# Reading a Nanobody's Interface with L7ae, One Replacement at a Time

What should a binder do with an arginine that sits in the middle of its landing site, long, positively charged and surrounded by greasier neighbors? That is the first puzzle posed by the target, 50S ribosomal protein L7ae from unclassified Eubacteriales. The binder is a nanobody, numbered here sequentially along the chain.

Target sequence: MNKALGMIGLAKRAGKITSGEFLCEKTIKNGQSHLIIIAADISENAKKAILNACSNYGVEYIEFSSSAELGKAIGADSRMVISVNDENFKNAILSKIERIDE
Starting nanobody: EVQLVESGGGTVQPGGSLRLSCEVSGTISKIYALGWDRQAPGKQRELVATINSDGRTTYADSVKGRFAISRDKDKNTVYLEMNNLKPEDTAVYYCDVGFTRPGSGEIIRSWGQGTQVTVSS

Here is the predicted structure of the unmutated complex.
């Protein structure tokens, strides 16, 4: 199991995840979001909207995994966007993500 | 060190009931979520039920109305009451817990050794 996906799943079980474009945009705007995770297969229109919100409200984002894998990790079908609403889970998730070029 | 001990598994006929228990012991600071996953032979592991620190519960669609998760906060014990069991519920059931280590605050997700549930006529 990918350790980052496992940590995302735990964050969901702990009640610290919001998912879906509309609801994630709300968490960005209301200050609840600590990290936005965007599936690599997100549509251009959805990506533009969520990135604009992240930029305007100063919320960090990453592209990670696929909509199928993100959905499965949180017990859903597919999810293009998820919001991590807790700083400790943000750090735990980021620590598990393997990066080649930072 | 954290230990997760599952118990209560066994063999039962279709329509029967079982109650699983998982006791979480060891050096832990905070529990974020407790729950049960299961894995049938040749299949991927799946969520069965979970309860978070706020008492909110989540169930897989396949078990809704038949299974009930509960927690004893004083003992760090989570239970799964399984009713109206079906052959497709046959699997190894794993206690699945998210917690923090005292001191460091590191978030850890851990699973027990599992307990076998077999539903056969």

The arginine is the target's R13. Around it lie nonpolar M7, L10, A14, F89 and A92, polar N88 and N91, and charged K16 and D86. In the starting model, the binder's A33 and T50 rest against R13, D37 and D96 form salt bridges with it, and R109 brings a second positive charge close by.

Everything that follows, shapes and verdicts alike, is computed from predicted structures and judged at the interface; nothing has been measured. Each variant is compared with the reference, the best design so far.

## 1. K30->R/G105->T

Q: K30 in CDR1 and G105 in CDR3 have no steady contact with the target. What happens when one becomes arginine and the other threonine?

A: The variant is disfavored by the calculation, so the reference stays. R30 now sits near the target's K16, like charge facing like charge, while T105 rests against N88. Y32 gains a hydrogen bond to N88 but leaves A14. Repulsion at K16 may contribute, though the two replacements cannot be separated.

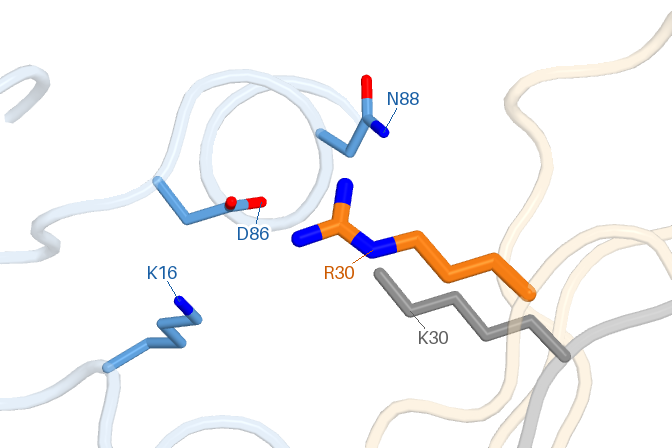
Close-up of K30->R (old side chain gray, new one orange) with target residues K16, D86 and N88 in blue. In every panel, a dashed line is a polar contact in that particular model; the text counts only contacts that most of the models share.

## 2. R109->E

Q: R109, in CDR3, hydrogen-bonds through its side chain to the backbone of the target's G6, lies along L10 and sits near R13. What if its charge is reversed?

A: This variant is predicted to bind more weakly, and the reference is unchanged. E109 does form a salt bridge with R13, but D37 loses its own, and Q44 loses a hydrogen bond to K72. Perhaps one acid simply takes over from another at R13, with little net gain.

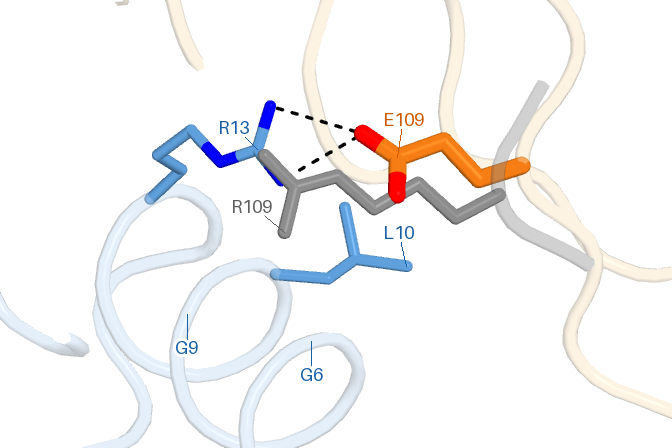
Close-up of R109->E with target residues G6, G9, L10 and R13.

## 3. R101->S/I107->L/R109->Q

Q: Three CDR3 positions change together. R101 has no steady contact; I107 nestles among M7, N88, F89 and A92; R109 holds G6 and L10 near R13. Can the loop absorb all three?

A: By a large margin, this is a poorer predicted binder, and the reference stands. The model no longer settles on a trustworthy placement, so there are no new contacts to interpret. Nor can the loss be assigned to any one replacement.

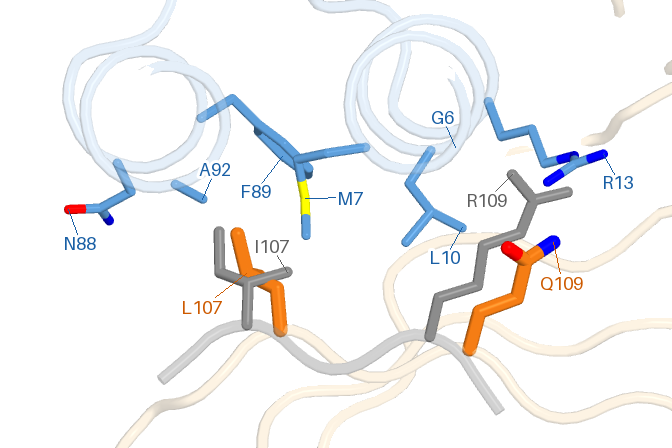
Close-up of I107->L and R109->Q with target residues G6, M7, L10, R13, N88, F89 and A92.

## 4. K30->R

Q: Now K30 changes alone, on the same reference. It touches nothing steadily, and arginine keeps the positive charge. Should so modest a replacement matter?

A: It is expected to reduce affinity sharply, and it is not carried forward. The predicted binding arrangement becomes unreliable. The contacts offer no explanation, since the lysine had none to lose.

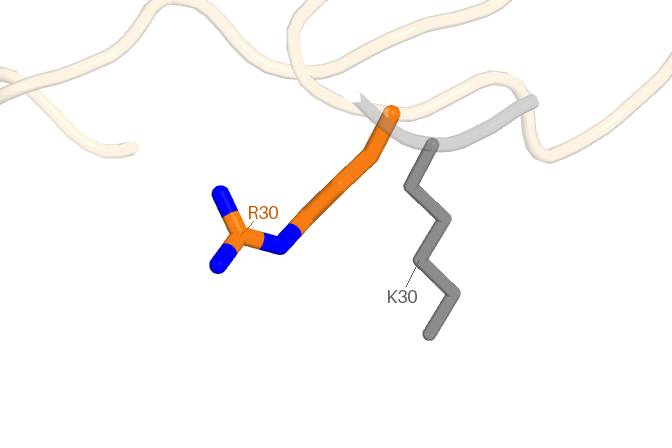
Close-up of K30->R laid onto the earlier design's pose, with no target residue close enough to be drawn.

## 5. I108->Q/R109->K

Q: I108 only grazes the target's L10, while its neighbor R109 reaches G6 and L10 beside R13. What if the first turns polar and the second becomes a shorter positive residue?

A: The calculation strongly disfavors the pair, leaving the reference in place. Again no dependable pose emerges. Glutamine is a less natural partner for nonpolar L10 than isoleucine, which may play a part, but the pair does not reveal which change matters.

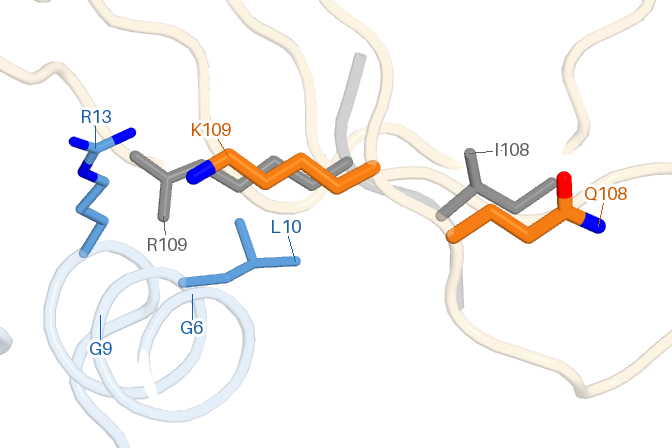
Close-up of R109->K and I108->Q with target residues G6, G9, L10 and R13.

## 6. G98->F/R109->W

Q: G98, in CDR3, brushes L10; R109 makes the contacts we have met. What do two large aromatic rings do here?

A: The variant is a poorer predicted binder, so neither ring is kept. F98 does cover L10 and R13, W109 stays on L10, and Y32 reaches K16 and D86. Against that, R109's bond to G6 disappears, A33 leaves R13, I107 leaves M7 and Q44 loses K72. The added bulk may push older contacts aside.

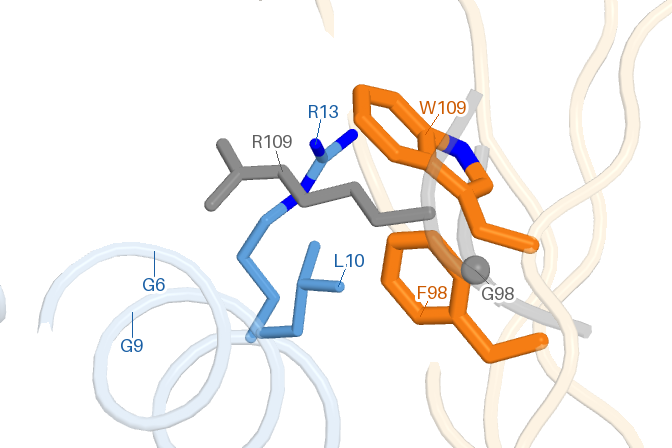
Close-up of R109->W and G98->F with target residues G6, G9, L10 and R13.

## 7. Y32->S

Q: Y32 in CDR1 lays its ring against the target's A14 and F89. What remains if it shrinks to serine?

A: Very little, it seems: the variant is predicted to bind much more weakly, and Y32 stays. The model finds no placement it can trust. With only one replacement made, the loss belongs to this position, probably because small, polar serine cannot cover A14 and F89 as an aromatic ring does.

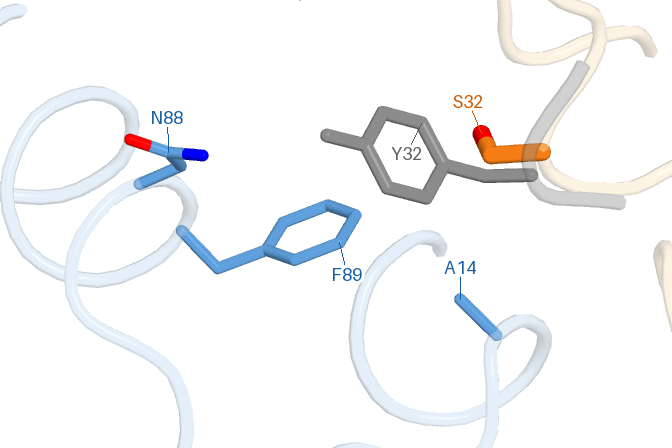
Close-up of Y32->S with target residues A14, N88 and F89.

## 8. D96->Y/I107->E

Q: Two CDR3 residues change character. D96 pairs its negative charge with R13, and I107 fills the space among M7, N88, F89 and A92. Can a tyrosine and a glutamate stand in?

A: Affinity is expected to fall steeply, and the reference holds. The pose is no longer reliable. A charged glutamate suits the nonpolar surfaces of M7, F89 and A92 poorly, a likely factor, although the lost D96 salt bridge could matter too.

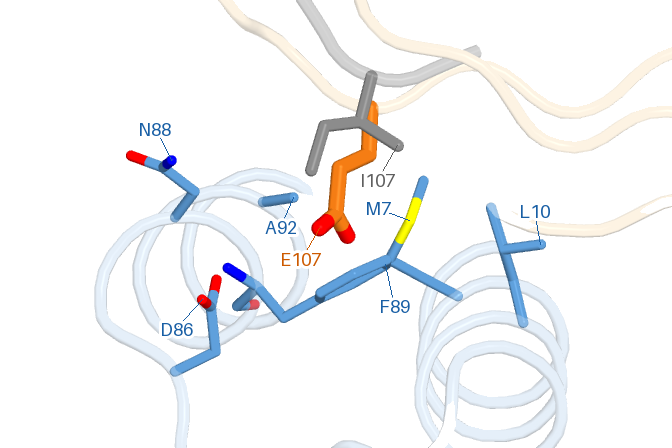
Close-up of I107->E laid onto the earlier design's pose, with target residues M7, L10, D86, N88, F89 and A92.

## 9. A33->V/I107->V/R109->Q

Q: A33 rests on R13, I107 on M7, N88, F89 and A92, and R109 on L10 with its bond to G6. What if the first grows slightly, the second is trimmed, and the third loses its charge?

A: The calculation favors this variant, and all three replacements enter the reference. V33 now touches L10, R13 and A14; V107 keeps all four of its predecessor's partners; Q109 keeps L10. Y32 adds K16 and D86, while D37's salt bridge and Q44's hydrogen bond vanish. Valine's larger nonpolar surface at 33 may help, but the credit is shared.

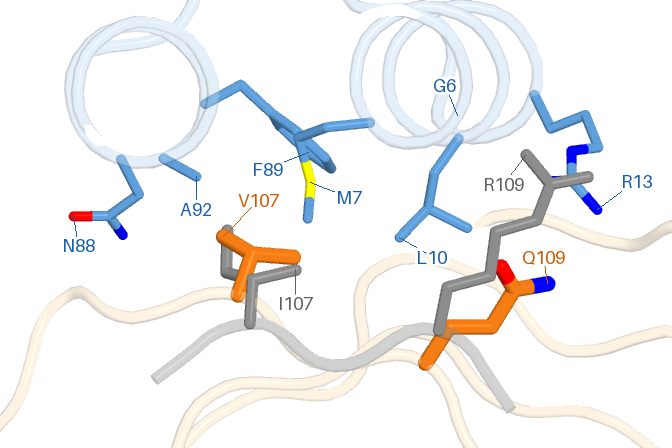
Close-up of I107->V and R109->Q with target residues G6, M7, L10, R13, N88, F89 and A92.

## 10. K30->R

Q: K30 still has no steady contact in the new reference. Does arginine behave differently in this setting?

A: The calculation is indifferent: predicted affinity is essentially unchanged, and K30 stays. R30 forms a salt bridge with D86 but also sits near K16. Attraction and repulsion may roughly cancel.

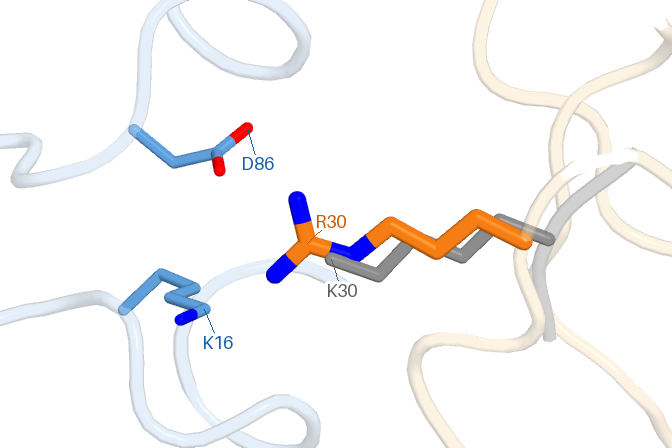
Close-up of K30->R with target residues K16 and D86.

## 11. F99->Y/G105->T

Q: F99 touches nothing steadily, and G105 merely skims N88. What do a tyrosine and a threonine bring to this part of CDR3?

A: This is a better predicted binder, and both replacements are carried forward. Y99 still has no steady contact. T105 hydrogen-bonds to N91, through its backbone and in a second bond as well. Nearby, T100 meets N88, E106 meets A92, and V107 gains a backbone-to-backbone bond with N88 while leaving A92. Polar threonine plausibly suits polar N91, though F99->Y came along too.

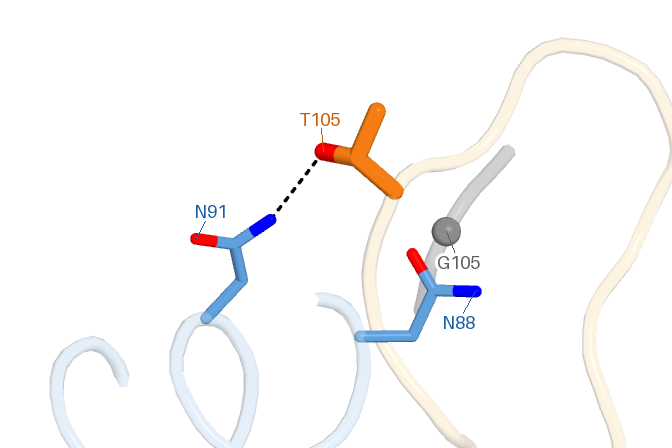
Close-up of G105->T with target residues N88 and N91.

## 12. T105->N

Q: T105 now holds N91 with two kinds of hydrogen bond. What if asparagine takes its place?

A: The variant is predicted to bind more tightly still, so N105 joins the reference. Curiously, only the backbone hydrogen bond to N91 remains. The listed contacts do not explain the gain, but as a lone replacement it can be credited to this position.

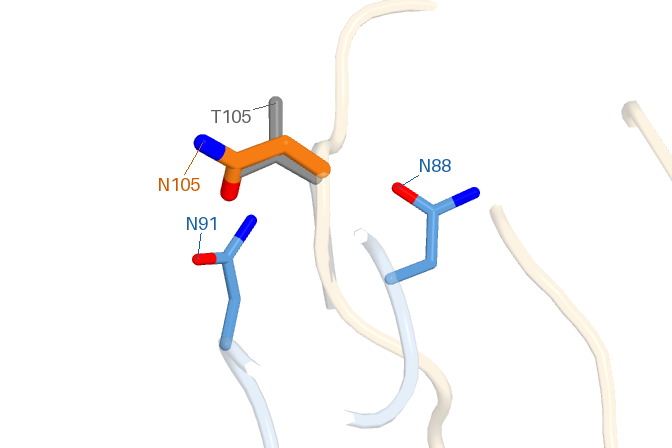
Close-up of T105->N with target residues N88 and N91.

## 13. V107->G

Q: V107 covers M7, N88 and F89 and shares a backbone bond with N88. How much depends on its side chain?

A: A great deal, by this estimate: affinity is expected to drop heavily, and V107 stays. No credible pose survives. Glycine has no side chain to fill the space beside M7 and F89, the likeliest reason.

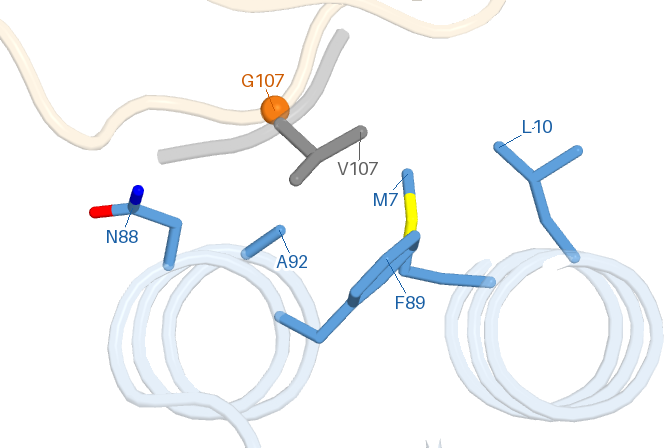
Close-up of V107->G laid onto the earlier design's pose, with target residues M7, L10, N88, F89 and A92.

## 14. V33->A/E106->P

Q: V33 lies on L10, R13 and A14; E106 lies on N91 and A92. What follows when the first shrinks and the second becomes proline?

A: The variant is a far poorer predicted binder, and the reference is kept. P106 still meets N91 and A92, but A33 only skims L10, and N105 loses its backbone bond to N91. Lost nonpolar contact at 33 may contribute; proline's share remains open.

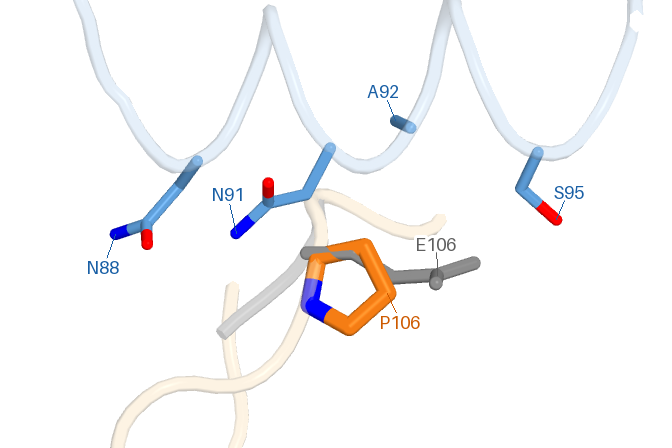
Close-up of E106->P with target residues N88, N91, A92 and S95.

## 15. S104->R

Q: S104, in CDR3, has no steady contact. Can a long, charged arginine find one?

A: It finds none, and the predicted affinity barely moves, so S104 remains. A side chain that does not engage the target has little obvious way to help.

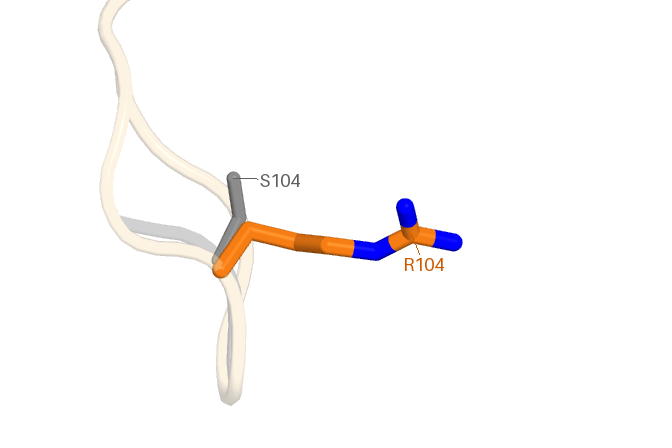
Close-up of S104->R, with no target residue close enough to be drawn.

## 16. V33->A/N105->S/Q109->R

Q: V33 covers L10, R13 and A14, N105 holds N91 through its backbone, and Q109 lies on L10. What if all three change at once?

A: The calculation disfavors this strongly, and the reference stands. A33 keeps R13 and A14 but not L10; S105 just grazes N88; R109 regains G6 but returns a positive charge to R13's side. D37 and D96 both form salt bridges with R13, yet Y32 loses D86 and T100 loses N88. Less nonpolar cover at 33 may matter, among three entangled changes.

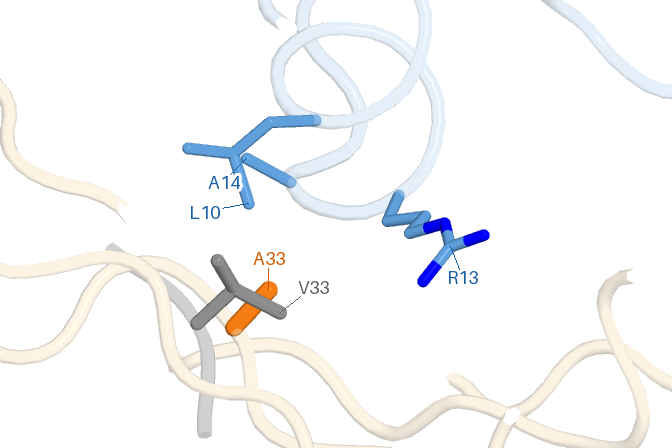
Close-up of V33->A with target residues L10, R13 and A14.

## What this target wants from a binder

The overall best is the reference reached with T105->N. It carries A33->V, F99->Y, G105->N, I107->V and R109->Q, and is predicted to bind far more tightly than the starting design.

Final nanobody: EVQLVESGGGTVQPGGSLRLSCEVSGTISKIYVLGWDRQAPGKQRELVATINSDGRTTYADSVKGRFAISRDKDKNTVYLEMNNLKPEDTAVYYCDVGYTRPGSNEVIQSWGQGTQVTVSS

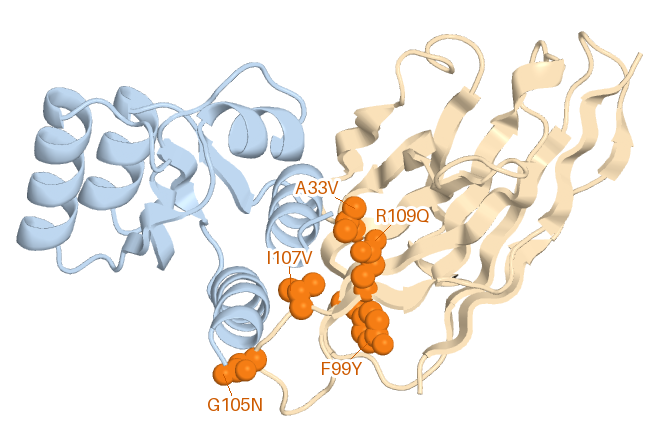
The whole final complex, target pale blue and binder pale orange, with side chains that differ from the start as orange spheres.

Which positions carry the interface? The predictions favor an aromatic residue at 32: the final Y32 lies on K16, D86 and F89 and hydrogen-bonds to D86 and N88, and serine there fares badly. At 107 they favor a mid-sized nonpolar side chain such as valine against M7 and F89. Glycine alone is heavily disfavored; glutamate and leucine also fail, but only in company.

At 33, valine over L10, R13 and A14 looks preferable to alanine, though never tested alone. At 105, asparagine beats threonine directly, with a backbone bond to N91.

And the arginine we began with? Salt bridges to R13 are not enough: E109 makes one and still loses, and the final interface shows none. At 109, neutral glutamine on L10 belongs to the best design, but it also appears in a failed trio, so its value depends on its surroundings. The predictions give no support for lysine, glutamate or tryptophan there.

Finally, position 30 has shown no benefit from arginine in any setting, and a charge at 104 reaches nothing. The predictions favor spending changes where the target can feel them: nonpolar cover in the center, an aromatic ring at 32, and polar partners near N88 and N91.